Target, the type II toxin-antitoxin system RelE/ParE family toxin from the Rhizobium/Agrobacterium group: MGKTADLPAKSTGNPSSTICAAAFKPVGEYRLRPAAEQDLREIWAYGTQRWSHEQAERYLNLLFDKFEEIAAFPDSGEDVSWIKRDYRRRRVGVHMIFYRKLDLAIIDIIRVLHERMDVERQLD

Starting nanobody, numbered sequentially along the chain: EVQLVESGGGLVQAGGSLRLFCAASGFTVSDYTMAWLRQAPGKRREWVALIFSTGITIYADSVKDRFTISRDNAKNTVSLQMNSLKPEDTAIYFCARRGSARRGLWGQGTQVTVSS

Predicted starting complex, target first:
Amino acid sequence: MGKTADLPAKSTGNPSSTICAAAFKPVGEYRLRPAAEQDLREIWAYGTQRWSHEQAERYLNLLFDKFEEIAAFPDSGEDVSWIKRDYRRRRVGVHMIFYRKLDLAIIDIIRVLHERMDVERQLD
Amino acid sequence: EVQLVESGGGLVQAGGSLRLFCAASGFTVSDYTMAWLRQAPGKRREWVALIFSTGITIYADSVKDRFTISRDNAKNTVSLQMNSLKPEDTAIYFCARRGSARRGLWGQGTQVTVSS
């Protein structure tokens, strides 16, 4: 089994600037809002109905991998503050992950919505 | 220190039951999405069951209605009740935590062997 344990990836910088940058950058985490957890439950239910079991599993894992990537790089998503203040979004497959930063180290995953959904009615 | 330790594996006849346990330290299991995965010889690691912080659960189709993931917040453990076991359930089972930019945390695994 491949453990996807932390690579001992340490520095995010070069030798001369590593001390300050690395020392002040916390490890990112994310939390799923209850509505986002429900979104994932529904995506799983849809996927098992429309795809093979293997495809549904692969897609769910892709979503979780993307949450981890967002937690590592919070500014990587598109700024969508015009929809709701401090919101960002990131595409995965046919879904959009909406999130915001709660503080220095924590990402709040707000919703995971199909790309064709009416975003304004779905976001609180 | 953050740590996951699985236990409860063993040898069981087809049709039998086992209960796996995952003891967590260094964090509160109810704050995270927790999962069980398994890897059979010669196969890719596959997802088995998942429990969200709200308590919502999701199961792989191959184990649905036979396995139950649960957690005991007082003991800070996650468990997997496995009923109606089949030889194809033979695998090393891993407990995992999601929710960090670091790749998932998991333990060393516990072997489950189901004989026909």

All structures and binding effects here were predicted rather than measured, and may be mistaken.

## Round 1: Gly99

The first edit put methionine in place of the binder's Gly99, a CDR3 residue whose backbone hydrogen-bonded to Tyr30 on a target strand. Predicted binding trailed that of the parent sequence, here the starting nanobody. Met99 rested against Tyr30 but lost the hydrogen bonds, suggesting that a side chain obstructed the close approach of the backbones.

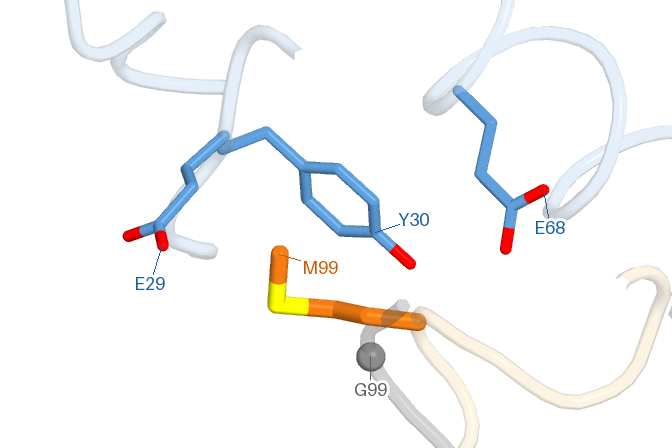
Methionine in place of Gly99 beside target Glu29, Tyr30 and Glu68, with the old side chain gray, the new one orange and target residues blue. These views use one predicted model apiece and draw its polar contacts as dashes; the description keeps to bonds found in a majority of the models.

## Round 2: Arg103

Glycine went in place of Arg103 in CDR3, which only grazed the target's Asp6 and Glu68. This yielded a tighter predicted binder, which became the parent sequence. Gly103 brushed target Ser11 and Glu68, and binder Tyr32 lost its hydrogen bond to target Glu29. The contacts did not explain the gain; glycine's backbone freedom may have suited the loop.

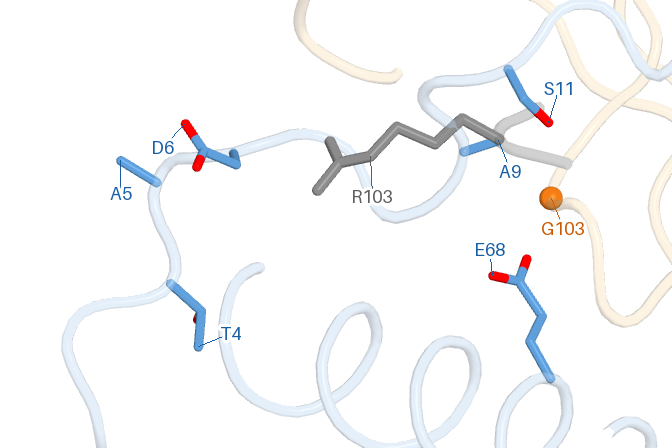
Glycine in place of Arg103, with target Asp6, Ser11 and Glu68.

## Round 3: Gly103

Asparagine was tried in place of the binder's Gly103, with its faint contacts to target Ser11 and Glu68. Predicted affinity fell sharply. Asn103 merely skimmed target Thr4, and the bond from binder Tyr32 to target Glu29 returned. The position seemed to favor flexibility or lack of bulk.

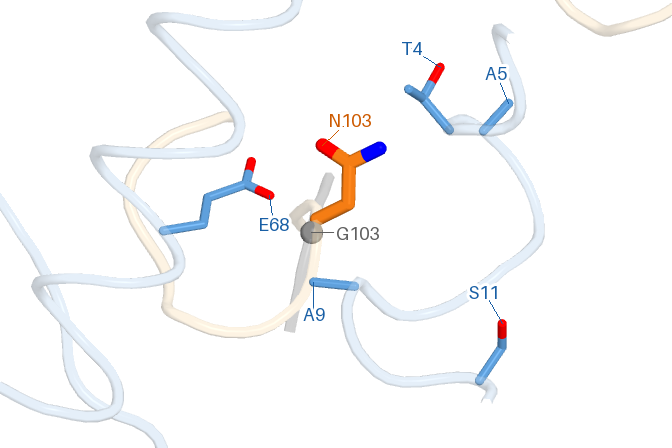
Asparagine in place of Gly103, with target Thr4, Ser11 and Glu68.

## Round 4: Ala101

Tyrosine went in place of Ala101 in CDR3, which paired backbones with target Gly28 and nestled against Gly28, Ala71 and Ala72. The computed verdict was a badly impaired binder. Tyr101 kept the backbone bond but packed only on Ala72, and the pose shifted. The niche between the target's loop and helix was probably too tight for a ring.

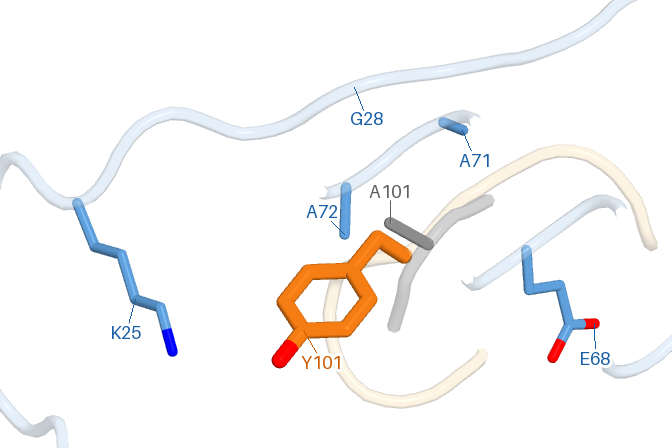
Tyrosine in place of Ala101, with target Gly28, Ala71 and Ala72.

## Round 5: Phe52

Leucine was put in place of Phe52 in CDR2, whose ring lay against the target's Leu32, Glu37, Leu40 and Phe64. Carrying it, the binder was predicted to bind far worse than the parent sequence. Leu52 retained only Glu37, apparently too small to span this largely hydrophobic patch.

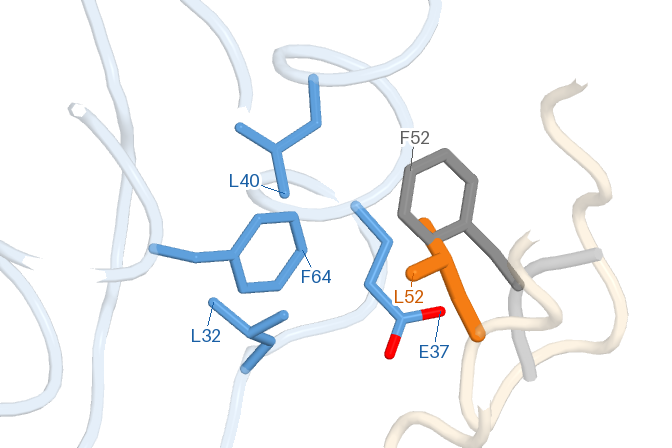
Leucine in place of Phe52, with target Leu32, Glu37, Leu40 and Phe64.

## Round 6: Ser53 and Ile58

Two CDR2 edits came together: proline in place of Ser53, which hydrogen-bonded to target Glu37, and leucine in place of Ile58, which packed against target Arg41 and Trp44. Modelled binding surpassed that of the parent sequence, and both edits were carried forward. Pro53 gave up the hydrogen bonds, while Leu58 kept the same partners. Proline may have stiffened the loop, or leucine fitted the helix better, but neither was tested alone.

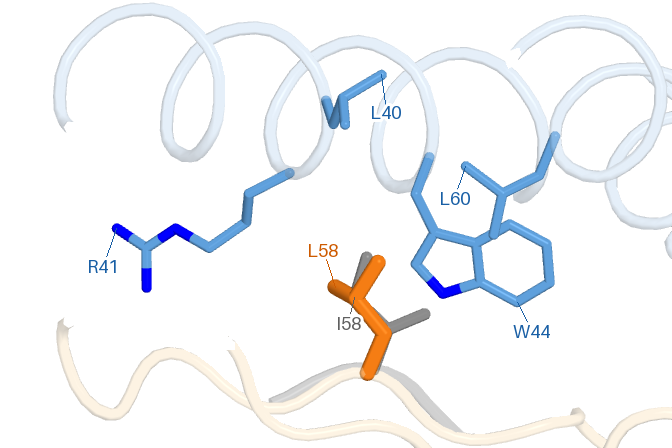
Leucine in place of Ile58, with target Leu40, Arg41, Trp44 and Leu60.

## Round 7: Tyr32

Threonine went in place of Tyr32 in CDR1, by then only lightly touching target Glu29 and Arg31. The result was a much looser predicted binder. Thr32 found no steady partner, and binder Thr54 and Ile56 lost contacts with target Glu37, although others formed elsewhere. The ring may have helped position the neighboring loops.

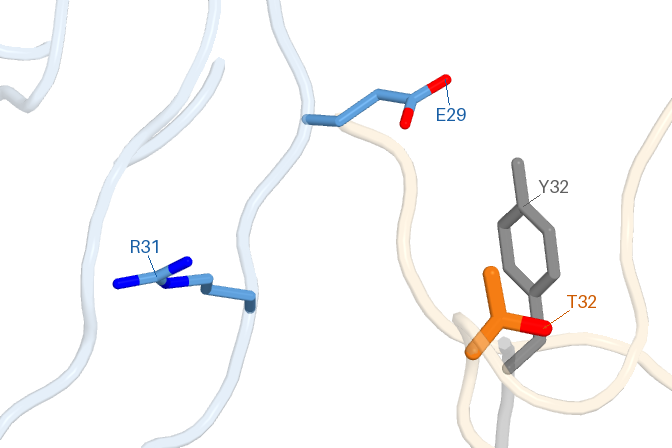
Threonine in place of Tyr32, with target Glu29 and Arg31.

## Round 8: Arg98 and Gly103

In CDR3, tyrosine went in place of Arg98, which lay on target Phe64 and formed a salt bridge with Glu68. Arginine also went in place of Gly103, which grazed that glutamate. Expected affinity stayed about level, and neither edit was kept. Tyr98 held on to Phe64 without the salt bridge, and Arg103 made no lasting contact. Since glycine had earlier outperformed arginine at 103, opposing effects may have cancelled.

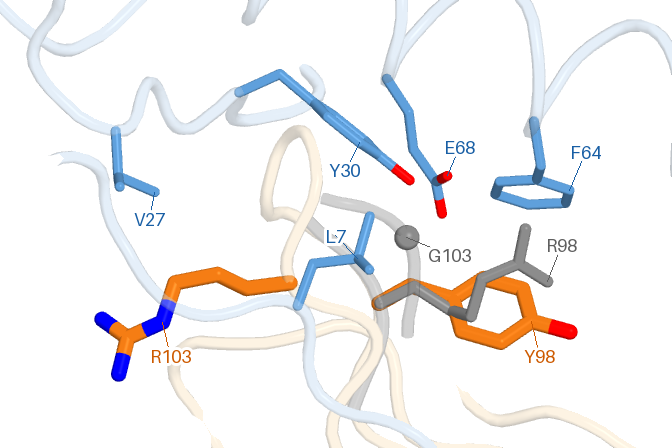
Tyrosine in place of Arg98 and arginine in place of Gly103, with target Tyr30, Phe64 and Glu68.

## Round 9: Gly99

Glutamate was tried in place of the binder's Gly99, still paired with the backbone of target Tyr30. The predicted verdict was a severely impaired binder. No reliable pose emerged, so the new contacts were unknown. As with methionine, a side chain may have crowded the strand, this time adding negative charge near target Glu68.

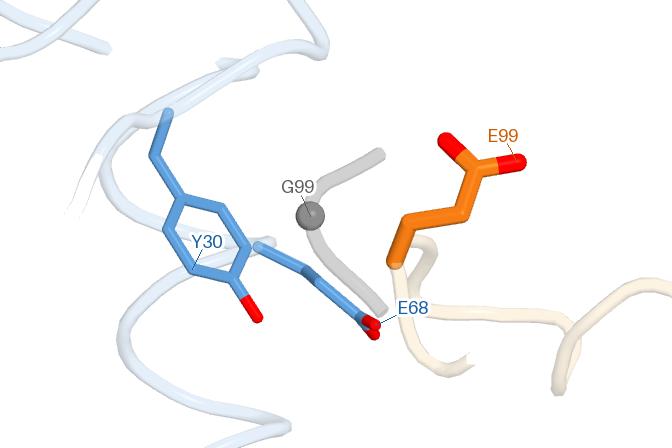
Glutamate in place of Gly99, with target Tyr30 and Glu68.

## Round 10: Gly103

Arginine in place of the binder's Gly103, which just reached target Glu68, was now the sole edit. This variant was computed to bind much worse than the parent sequence. Arg103 again had no stable partner, and binder Ile56 lost its packing on target Glu37, while binder Tyr32 and Thr33 gained contacts. With asparagine also disfavored, the likeliest explanation was a loop shape that needed glycine.

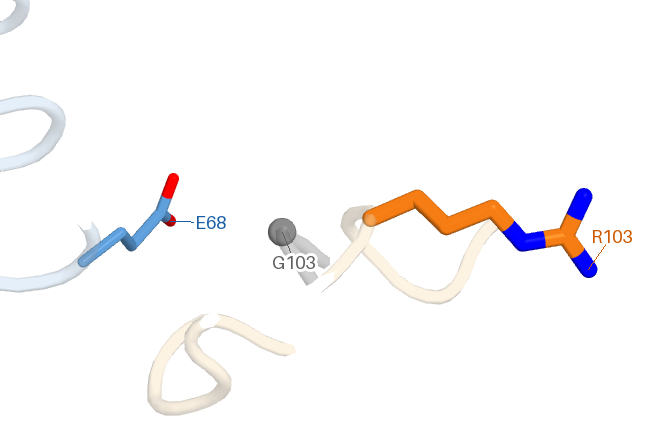
Arginine in place of Gly103, with target Glu68.

## Round 11: Pro53

Lysine went in place of Pro53 in CDR2, which made only glancing contact with target Glu37. Predicted binding fell far behind that of the parent sequence. Lys53 sat near the like-charged Arg31 of the target, and the pose moved. Repulsion was a plausible cause, perhaps compounded by losing proline's rigidity.

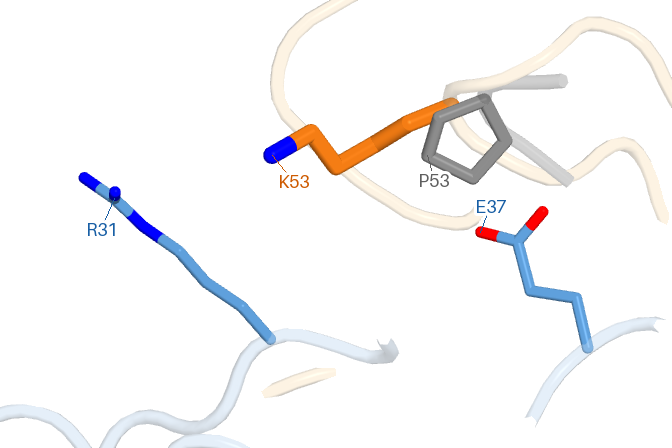
Lysine in place of Pro53, with target Arg31 and Glu37.

## Round 12: Phe52 and Ala101

Histidine went in place of the binder's Phe52, seated on target Leu32, Glu37, Leu40 and Phe64, and lysine in place of its Ala101, tucked against target Gly28, Ala71 and Ala72. Together they yielded a far looser binder in the prediction. The variant could not be placed with confidence, nor the two effects separated. A polar ring may have suited the hydrophobic patch poorly, and lysine may have overfilled the niche.

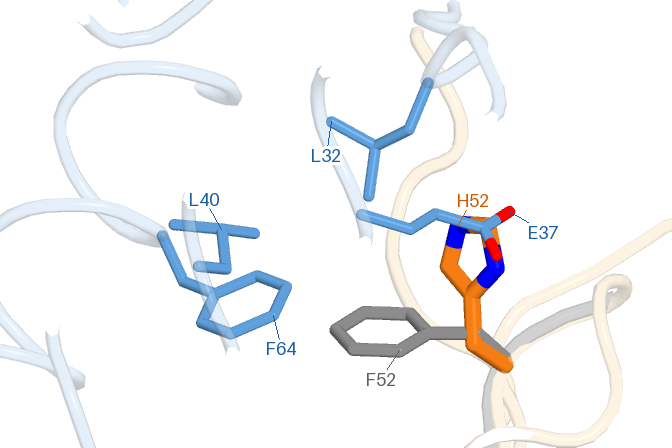
Histidine in place of Phe52, laid onto the pose of the parent sequence, with target Leu32, Glu37, Leu40 and Phe64.

## Round 13: Ile56

Valine was put in place of Ile56 in CDR2, which leaned on Glu37 and Arg41 of a target helix. Computed affinity dropped steeply. Val56 reached only Arg41, and binder Thr54 lost its backbone hydrogen bond to Glu37. Being one carbon shorter seemed enough to loosen the loop's hold on this helix.

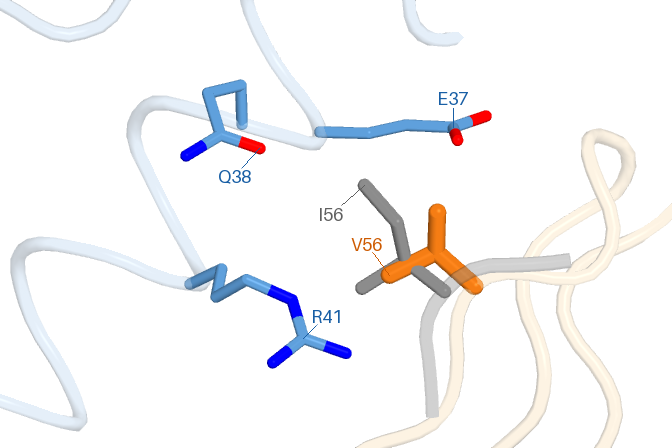
Valine in place of Ile56, with target Glu37, Gln38 and Arg41.

## Round 14: Phe52

Leucine in place of the binder's Phe52 was tried on the current parent sequence, where the ring still touched target Leu32, Glu37, Leu40 and Phe64. The modelled verdict was a heavily impaired binder. Leu52 kept Glu37 and Phe64 this time but again missed both target leucines, so the ring's reach probably mattered as well as its hydrophobicity.

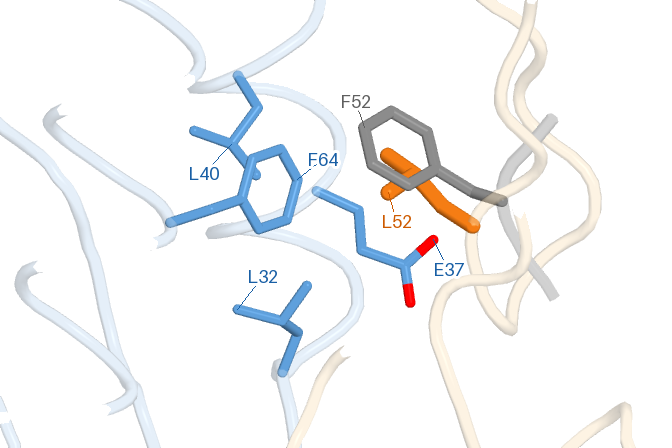
Leucine in place of Phe52, with target Leu32, Glu37, Leu40 and Phe64.

## Round 15: Tyr59

Serine went in place of Tyr59 in CDR2, which scarcely met target Trp44. With it, the binder was expected to bind much like the parent sequence, which was retained. Ser59 touched Trp44 just as lightly. In the starting design this contact had run through the binder's backbone, which could explain why the side chain mattered little.

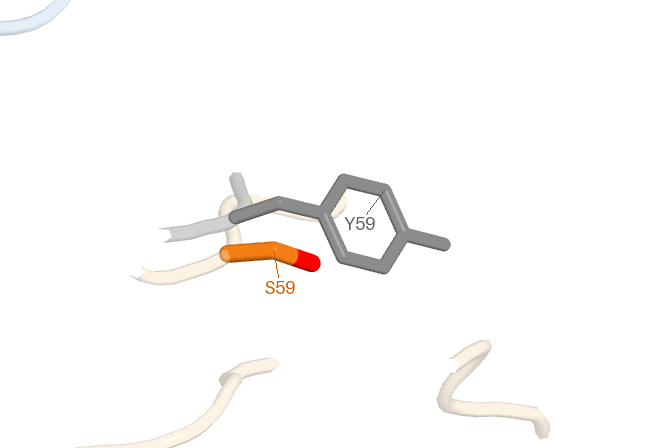
Serine in place of Tyr59, with no target residue near enough to draw.

## Round 16: Arg98

Tyrosine in place of the binder's Arg98, which packed on target Phe64 and paired with Glu68, was the only edit. Predicted binding exceeded that of the parent sequence, and the edit was adopted. Tyr98 stayed on Phe64, so aromatic packing apparently outweighed the lost salt bridge. This also supported the idea that arginine at 103 had masked a gain in round 8.

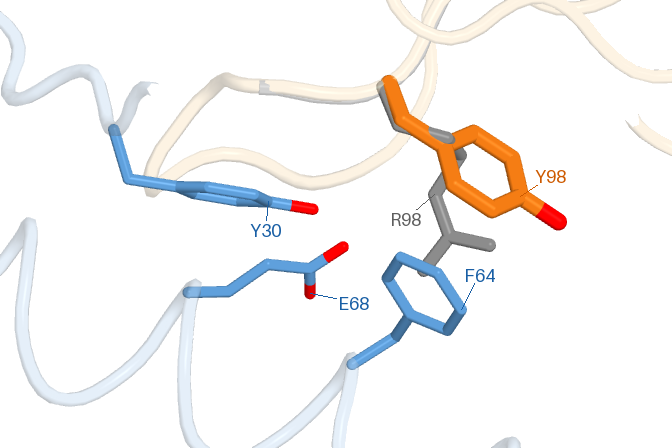
Tyrosine in place of Arg98, with target Tyr30, Phe64 and Glu68.

## Round 17: Ala101

Lysine alone went in place of the binder's Ala101, which bonded to the backbone of target Gly28 and fitted against Ala71 and Ala72. This gave a much weaker predicted binder. The pose shifted, and Lys101 lost those contacts, only brushing target Glu68. Like tyrosine, it was probably too large for the space.

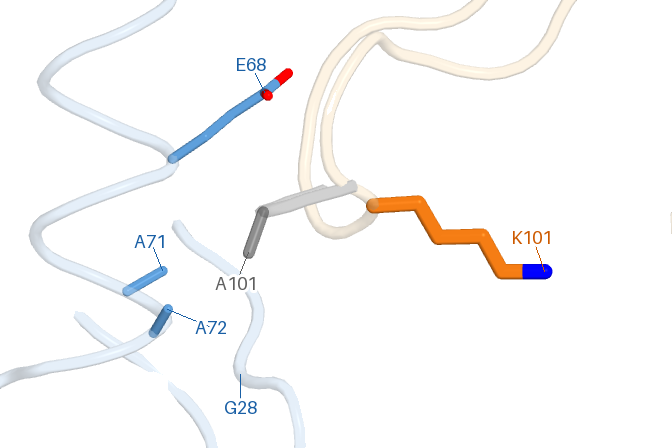
Lysine in place of Ala101, with target Gly28, Glu68, Ala71 and Ala72.

## The resulting design

The best design came from round 16 and carried Pro53, Leu58, Tyr98 and Gly103. It had a confidently modelled interface and was predicted to bind far better than the starting nanobody.

Its sequence: EVQLVESGGGLVQAGGSLRLFCAASGFTVSDYTMAWLRQAPGKRREWVALIFPTGITLYADSVKDRFTISRDNAKNTVSLQMNSLKPEDTAIYFCARYGSARGGLWGQGTQVTVSS

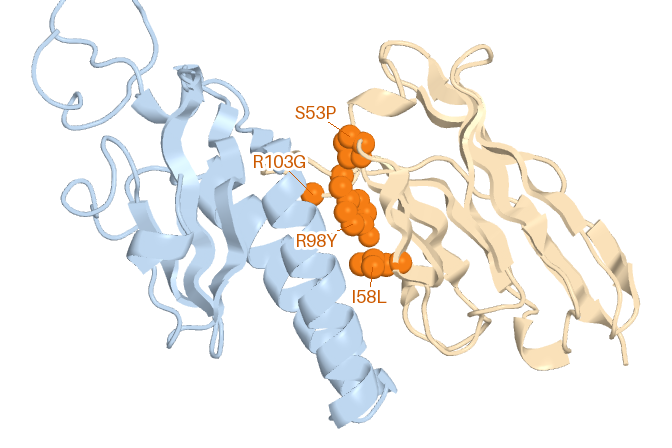
The final complex, with the target pale blue, the binder pale orange and side chains that differ from the start as orange spheres.

## What the predictions favored

The predictions favored aromatic cover for the target's hydrophobic patch: binder Phe52 across Leu32, Leu40 and Phe64, and binder Tyr98 on Phe64. Along the target helix bearing Glu37, Arg41 and Trp44, the design used Thr54 for hydrogen bonds and Ile56, Leu58 and framework Trp47 for packing. Pro53 and Leu58 were supported only as a pair.

CDR3 fared best with very small residues: Gly99 and Ala101 for backbone pairing with target Tyr30 and Gly28, and Gly103, probably for loop shape. Binder Tyr32 was worth keeping despite its light contact, whereas position 59 tolerated serine. The changes to avoid were larger side chains at binder positions 99, 101 and 103, smaller ones at 32, 52 and 56, and a positive charge at 53 near the target's Arg31.